Researcher: The target is the death-on-curing protein from Eubacteriales, and the site is a mostly helical surface with adjoining loops. The binder is a nanobody.

Target sequence: MIVLSTQKVMQLHRFLMQETGGLDGLRDEGLFDSAVQGPFATFGGQELYPSIEEKAAKLGVTLTKNHAFLDGNKRIGAYALLIFLDVNGVAMEYSDADLISLGLGMADGTLDYEDVMGWIHKHKTGELSQPDPT

Starting nanobody: EVQLVESGGGVVQPGGSLRLSCAASGFDFDNLFMYWYRQAAGIERELIASILGPSIKTYVDSVKGRFTISRDNSENTMYLQMNSLRAEDTGLYYCATVVTEGGRTRIVWGQGTLVTVSS

A model of the two together, with the target as the first chain:
């Protein structure tokens, strides 16, 4: 399983701020580390989020809600979720509008972890080709 | 240290095609997020395409359907295939990546390669 390190998430965030504007940098390093490591949490020797999809949902929700960055918390959460799925071989199909709605829903709390799991399952499919190179 | 070198720029007629290359040196090429930017005279650099994962690529609206970003990890090289070129595509084309140094992020730029679209 391929893991997004804190360095990779920071690099992604810098790119998102360059593309859309906003302040680069962390507000809270501890909350950032907690969000990146949270998907791999264990209790009693068991992973709390054993599947790739469960880890992706936890990563996206926590990056968004922890507000660890000065700006771009909803975008980093949505993109980190999708990139984690992609590097681990989970095929997804979604529109730009679907992605925007995911980020907004995680940020305003209308989509919790279980709702994001539903979103992943709705857009996950081995029947559809991967998005065109765009 | 990551270093980037662009090539493949030139003069082309409207409707023509060019393929730009970005040769990268440094560890972890396969794990780099990679970007193409362009800069027209008197304008700030603008992002035009990105590679964020094996199947995650982004394009600005002005190049969608005409430009294709790709990478060859065995050659440590990223490409930009530019088709149906227009006069407004004229500019200096840069590849870029983001690295982390001392807990801070920094954009690494290539030197740029010039694309001129003229009739």
């Amino acid at each position: 399983m391929i893991v997004l390190s804190t360095q990779k998430v920071m690099q992604l965030h810098r790119f998102l701020m360059q593309e859309t504007g906003g302040l680069d940098g962390l507000r809270d390093e501890g909350l950032f580390d907690s969000a990146v490591q949270g998907p791999f949490a264990t209790f009693g020797g068991q992973e709390l989020y054993p599947s790739i999809e469960e880890k992706a949902a936890k990563l996206g929700v926590t990056l968004t809600k922890n507000h660890a960055f000065l700006d771009g918390n909803k975008r980093i959460g949505a993109y980190a979720l999708l990139i984690f799925l992609d590097v681990n071989g989970v095929a997804m199909e979604y529109s730009d509008a679907d992605l925007i709605s995911l980020g907004l829903g995680m940020a305003d709390g209308t989509l919790d972890y279980e709702d994001v799991m539903g979103w992943i399952h709705k857009h996950k499919t081995g029947e559809l080709s991967q998005p065109d190179p765009t | 240290e990551v270093q980037l070198v662009e090539s493949g720029g030139g003069v082309v007629q409207p409707g023509g095609s060019l393929r730009l290359s970005c040769a990268a040196s440094g560890f972890d090429f396969d794990n780099l997020f990679m970007y193409w930017y362009r800069q027209a005279a008197g304008i700030e650099r603008e992002l035009i395409a990105s590679i964020l994962g094996p199947s995650i690529k982004t394009y600005v609206d002005s190049v969608k359907g005409r430009f294709t970003i790709s990478r060859d990890n065995s050659e440590n090289t990223m490409y930009l295939q530019m088709n149906s070129l227009r006069a407004e595509d004229t500019g200096l084309y840069y590849c870029a990546t983001v690295v982390t140094e001392g807990g801070r992020t920094r954009i690494v730029w290539g030197q740029g390669t010039l694309v001129t679209v003229s009739s």

Modeller: All structures and binding effects here are computed, with no experimental measurement behind them. Residues are numbered sequentially along each chain, without an antibody scheme. Every swap is in the binder and is judged against the reference, the best design so far.

Researcher: Binder Ile56 in CDR2 rests on target Leu82, Ile83 and Asp86, and binder Ile107 in CDR3 on target Arg14 and Gln18. Does I56Y/I107D hurt binding?

Modeller: Yes, it hurts predicted binding badly, and no reliable pose emerges. The tyrosine may be too bulky, or the aspartate may sacrifice nonpolar contact; the two effects cannot be separated.

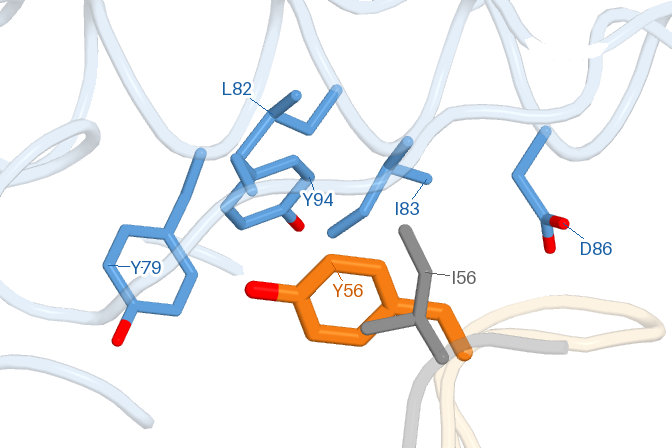
I56Y near target Leu82, Ile83 and Asp86, with the old side chain gray, the new one orange and target residues blue. Here and below, any dashes link polar atoms that lie close in one sampled model; some don't hold up in repeat predictions, and the text doesn't count them.

Researcher: Binder Phe33 in CDR1 lies against target Lys8, Gln11, Leu12 and Ile83. Does binding rise after F33I?

Modeller: No, predicted binding falls sharply, and the binder's placement becomes uncertain. Isoleucine is also hydrophobic, so the ring's reach and flat shape probably matter.

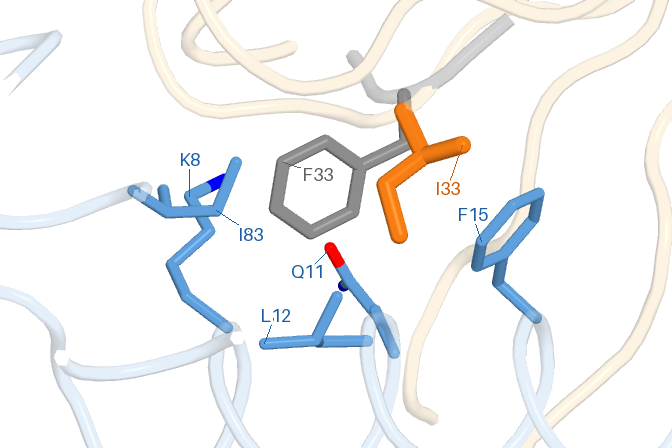
F33I among target Lys8, Gln11, Leu12, Phe15 and Ile83.

Researcher: In the binder's CDR2, Gly53 grazes target Asp86, while Tyr59 has no lasting contact. How does G53K/Y59R change affinity?

Modeller: It probably lowers it greatly, with no trustworthy complex predicted. The old contacts don't explain this, though either swap might disturb the loop's shape.

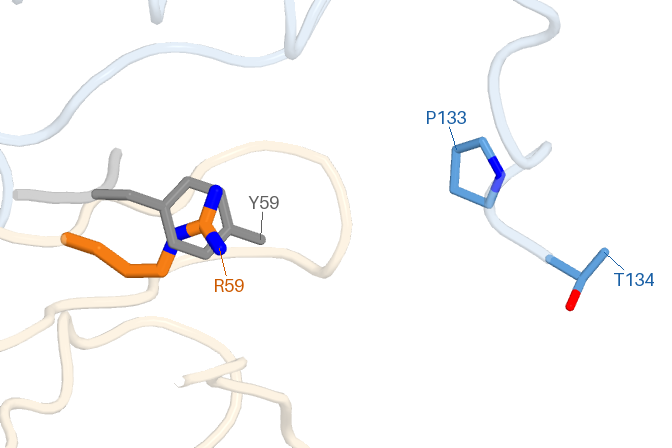
Y59R with target Pro133 and Thr134.

Researcher: F33W/S50D changes the binder ring lying on target Lys8, Gln11, Leu12 and Ile83, plus a CDR2 serine that skims target Phe15. This design and the reference bind about equally: true or false?

Modeller: False; it is predicted to bind far worse and has no dependable pose. Tryptophan may crowd the site, or aspartate may bury a charge beside a nonpolar ring.

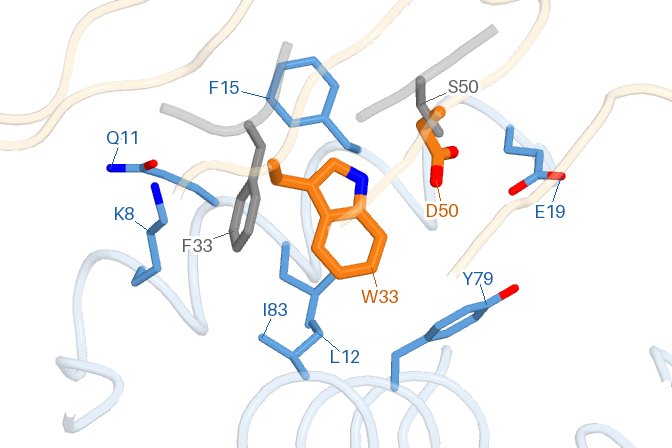
F33W/S50D near target Gln11, Leu12, Phe15 and Ile83.

Researcher: Binder Leu52 in CDR2 sits against target Tyr79 and Ile83. Does L52I hurt binding?

Modeller: Yes, the predicted loss is large. Ile52 keeps both partners and adds target Phe15, but binder Phe33 loses target Ile83, and binder Leu47 loses Phe15. Branching nearer the backbone may shift neighbouring side chains, although these changes hardly explain so large a drop.

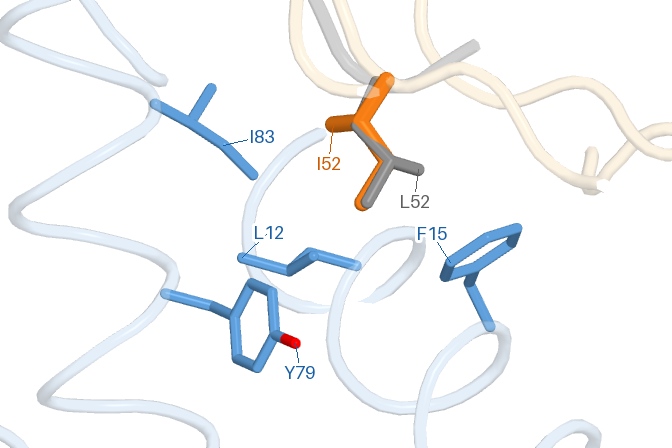
L52I among target Leu12, Phe15, Tyr79 and Ile83.

Researcher: Binder Asn31 in CDR1 makes a backbone hydrogen bond to target Lys8. Binder Ser55 in CDR2 bonds to target Asp86 through both backbone and side chain. Does binding rise after N31R/S55G?

Modeller: No, it falls steeply in the prediction, leaving the new contacts uncertain. Arginine might repel Lys8, or glycine might loosen CDR2.

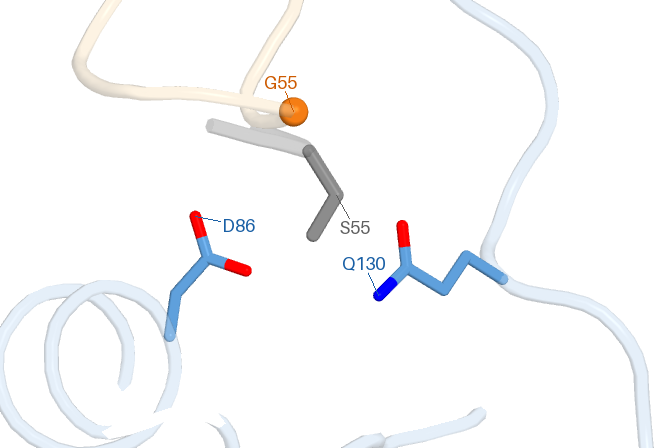
S55G, overlaid on the reference pose, near target Asp86 and Gln130.

Researcher: Binder Tyr35 in CDR1 leans on target Phe15. How does Y35Q change affinity?

Modeller: It raises predicted affinity, so this design becomes the reference. Gln35 still meets Phe15, which gains binder Phe33 as a neighbour and loses binder Leu47. Binder Thr105 adds contact with target Gln11 and a backbone hydrogen bond to target Arg14. A slimmer side chain may let the surrounding loops settle closer.

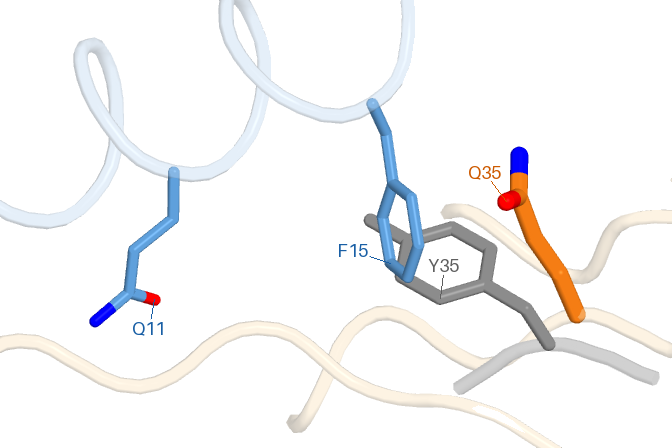
Y35Q beside target Gln11 and Phe15.

Researcher: S55D/V98L replaces the binder serine bonded to target Asp86 and a CDR3 valine nestled against target Gln11, Arg14 and Phe15. True or false: binding stays about equal?

Modeller: False; modelled binding is far worse, without a credible pose. Aspartate probably repels Asp86, and leucine may overfill the valine's space, but neither is tested alone.

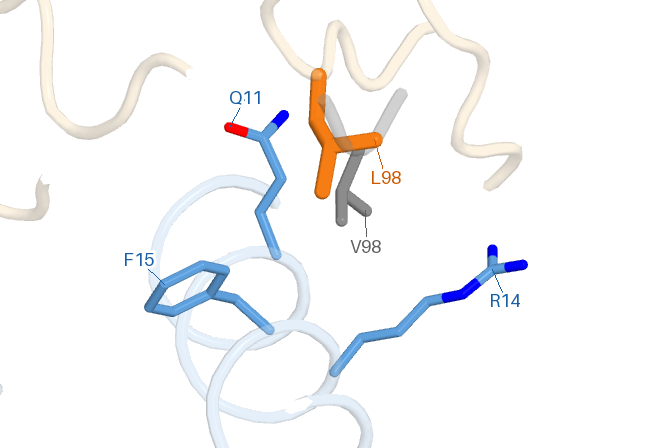
V98L near target Gln11, Arg14 and Phe15.

Researcher: Binder Ser55 bonds to target Asp86, and binder Ile107 lies along target Arg14 and Gln18. Does S55Y/I107D hurt binding?

Modeller: Yes, it is predicted to. Tyr55 keeps the backbone bond and rests on target Asp86 and Leu128. Asp107 forms a salt bridge with Arg14 and a hydrogen bond to Gln18, but binder Thr105 loses its hydrogen bonds to Arg14. The new polar contacts may not repay those bonds and the isoleucine's packing.

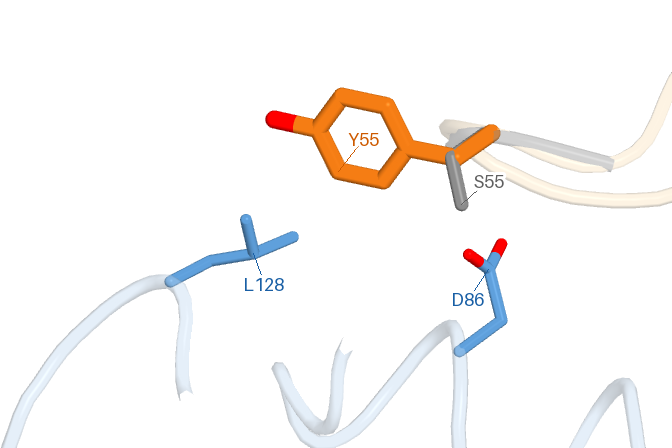
S55Y beside target Asp86 and Leu128.

Researcher: Binder Phe33 now spans target Lys8, Gln11, Leu12, Phe15 and Ile83. Binder Thr105 in CDR3 touches target Met10 and Gln11 and bonds to Arg14. Does binding rise after F33V/T105W?

Modeller: No, computed binding drops heavily, and the complex cannot be placed reliably. That fits the earlier suggestion that position 33 needs its ring, though tryptophan's bulk could also contribute.

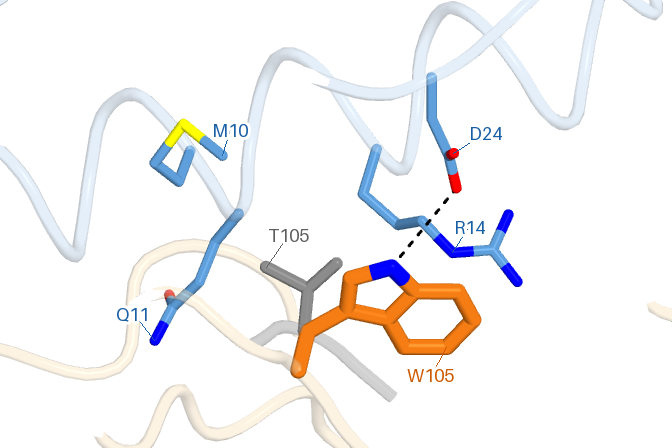
T105W near target Met10, Gln11, Arg14 and Asp24.

Researcher: Binder Asp30 in CDR1 only brushes target Lys8, while binder Ile56 fits against target Leu82, Ile83 and Asp86. How does D30W/I56W change affinity?

Modeller: It probably lowers it a great deal; no convincing arrangement is predicted. A large aromatic at 56 again looks a poor fit, but again another swap accompanies it.

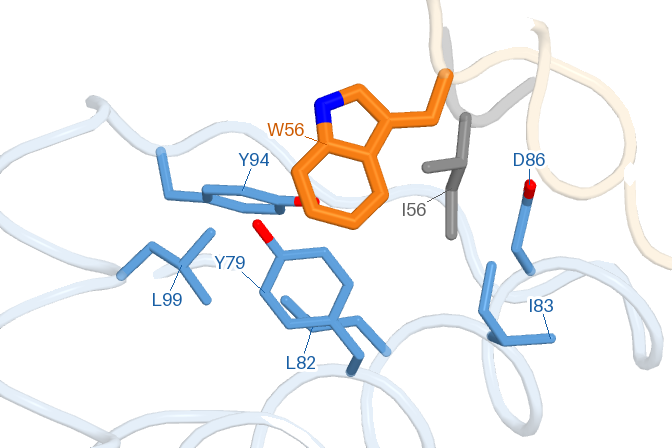
I56W among target Tyr79, Leu82, Ile83, Asp86 and Tyr94.

Researcher: S55A removes the binder hydroxyl that bonds to target Asp86. This design and the reference bind about equally: true or false?

Modeller: True, about equally in the prediction, and the reference stays. Ala55 retains the backbone bond to Asp86, and binder Leu52 gains contact with target Leu12. The hydroxyl therefore seems dispensable.

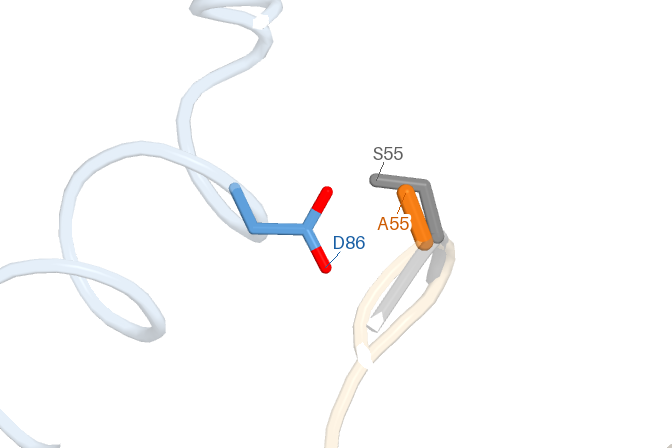
S55A beside target Asp86.

Researcher: Binder Gln35 touches target Phe15, and binder Ile107 touches target Arg14 and Gln18. Does Q35Y/I107T hurt binding?

Modeller: Yes, modelled binding weakens. Tyr35 still meets Phe15, Thr107 hydrogen-bonds to Arg14 and Gln18, and binder Tyr37 gains bonds to target Gln18 and Glu19. However, binder Phe33 loses target Gln11 and Phe15, and binder Thr105 loses Gln11. Close packing may matter more here than extra hydrogen bonds.

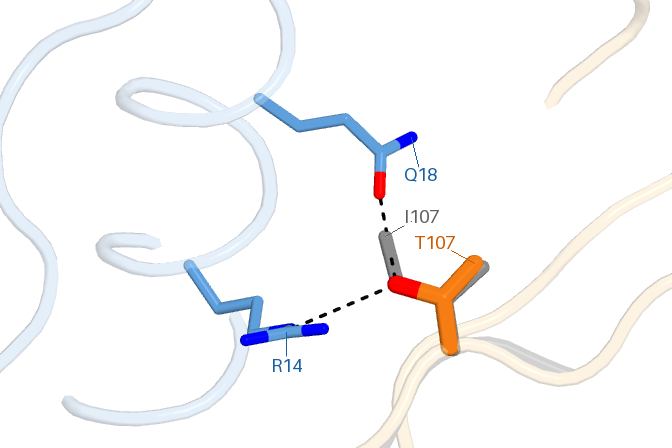
I107T beside target Arg14 and Gln18.

Researcher: Binder Pro54 in CDR2 rests on target Asp86 and Val87, next to binder Ser55 and its bonds to Asp86. Does binding rise after P54F/S55R?

Modeller: Yes, predicted binding rises, and both swaps join Y35Q in the reference. Phe54 reaches target Ile2, Val87 and Pro131 and bonds to Asp86 through its backbone. Arg55 keeps the backbone bond, adds a salt bridge to Asp86 and a hydrogen bond to that residue's backbone, and touches target Leu128. Covering a nonpolar patch and pairing opposite charges could both help, in unknown shares.

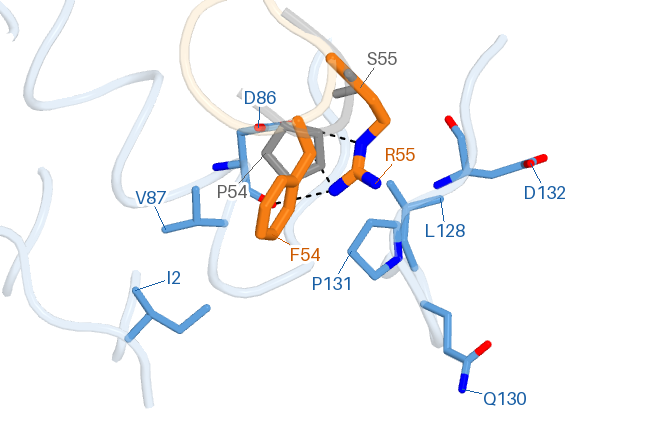
P54F/S55R near target Ile2, Asp86, Val87, Leu128 and Pro131.

Researcher: Binder Gln35 sits on target Phe15, while binder Gly103 in CDR3 has no regular partner. How does Q35Y/G103S change affinity?

Modeller: It is expected to lower it. Ser103 scarcely reaches target Met10. Tyr35 keeps Phe15 and binder Leu47 regains it, but binder Phe33 and Val98 lose it. Given Y35Q alone, tyrosine is the likelier cause.

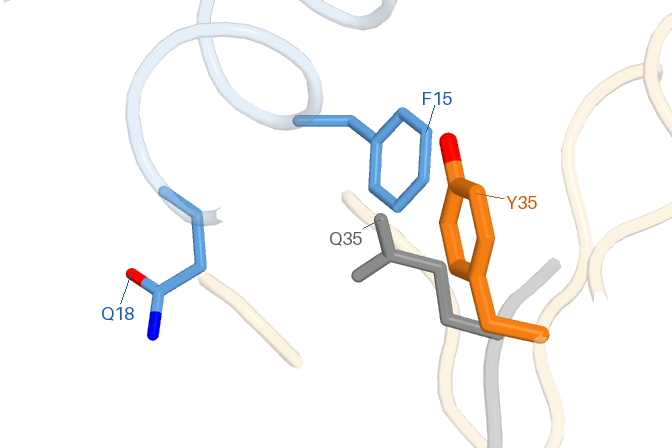
Q35Y beside target Phe15 and Gln18.

Researcher: F29S/Q35L changes a binder CDR1 phenylalanine with no persistent target contact, and the glutamine on target Phe15. True or false: binding stays about equal?

Modeller: False; this design is predicted to bind better, and both swaps enter the reference. Ser29 just brushes target Lys8. Binder Leu35 and Leu47 both meet Phe15, and binder Tyr37 bonds to target Glu19, although binder Phe33 loses target Lys8 and Ile83. Leucine may offer Phe15 a nonpolar partner without tyrosine's bulk, but F29S could contribute too.

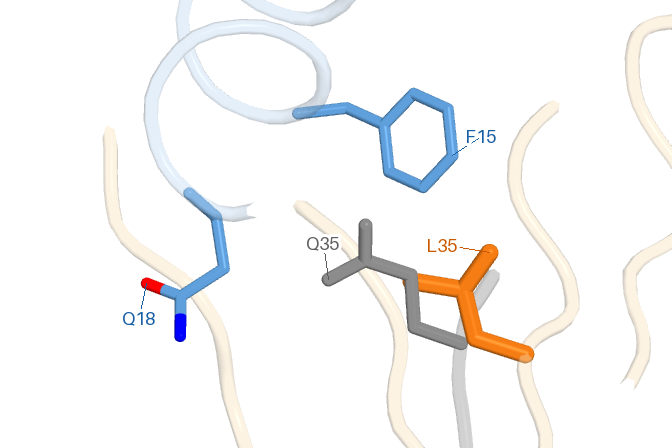
Q35L beside target Phe15 and Gln18.

Researcher: Binder Leu52 now touches target Phe15, Tyr79 and Ile83, and binder Ile56 touches target Leu82, Ile83 and Asp86. Does L52R/I56K hurt binding?

Modeller: Yes, severely in the prediction, with no well-defined pose. Burying positive charges in this largely hydrophobic patch is probably costly, even with Asp86 nearby.

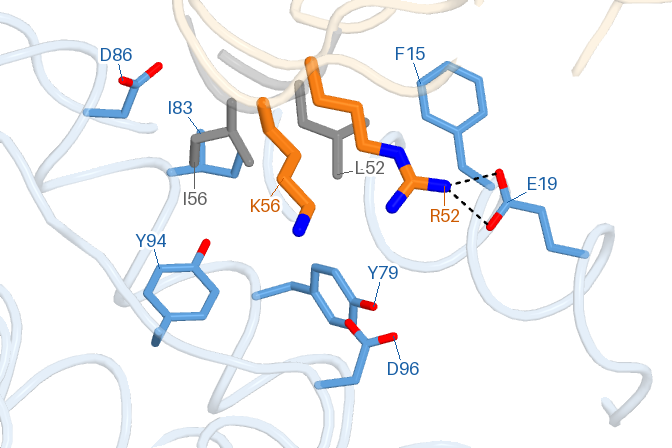
L52R/I56K near target Phe15, Tyr79, Ile83 and Asp86.

Researcher: Binder Leu35 contacts target Phe15, and binder Val98 contacts target Gln11 and Arg14. Does binding rise after L35Y/V98A?

Modeller: No, predicted binding falls. Tyr35 stays on Phe15, Ala98 keeps only Gln11, and binder Tyr37 loses target Glu19. Tyrosine may again be too large, and alanine too short to reach Arg14.

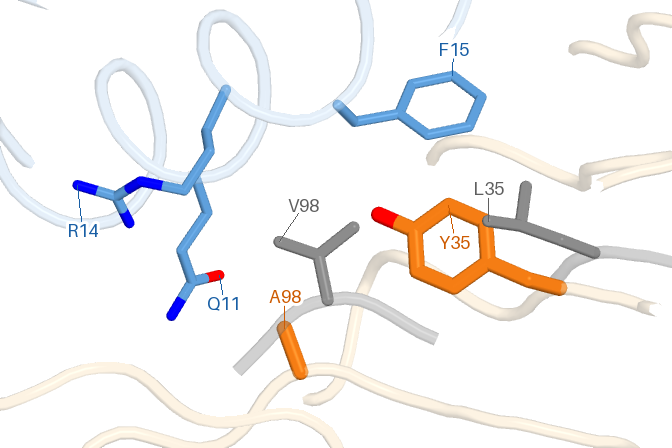
L35Y/V98A near target Gln11, Arg14 and Phe15.

Researcher: Which design is best overall?

Modeller: The one carrying F29S/Y35L/P54F/S55R. It is predicted to bind far better than the start, with a confidently modelled interface.

Its sequence: EVQLVESGGGVVQPGGSLRLSCAASGFDSDNLFMLWYRQAAGIERELIASILGFRIKTYVDSVKGRFTISRDNSENTMYLQMNSLRAEDTGLYYCATVVTEGGRTRIVWGQGTLVTVSS

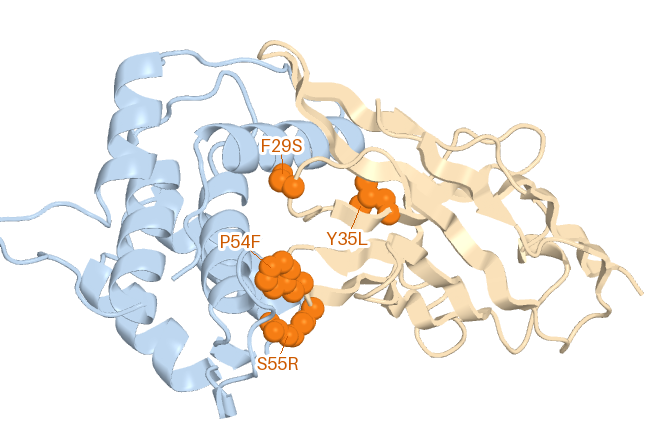
The whole final complex, with the target pale blue, the binder pale orange and side chains that differ from the start as orange spheres.

Researcher: What does this target want from a binder?

Modeller: The predictions favor closely fitted hydrophobic side chains over target Leu12, Phe15, Tyr79, Leu82 and Ile83. In the binder, that means phenylalanine at 33, leucine at 52 and probably isoleucine at 56. Position 35 does better with glutamine or leucine than with tyrosine.

They also favor binder Phe54 and Arg55 together, the ring covering target Ile2, Val87 and Pro131, and the charge pairing with target Asp86 while backbone bonds to it remain. Along target Gln11, Arg14 and Gln18, the best design retains binder Val98, Thr105 and Ile107, though these are only changed alongside other swaps.

The predictions argue against isoleucine at 33 or 52, however conservative it looks. Paired swaps suggest, less firmly, avoiding charges in the hydrophobic patch, large aromatics at 56, an acid facing Asp86, and trading nonpolar packing at 107 for polar bonds.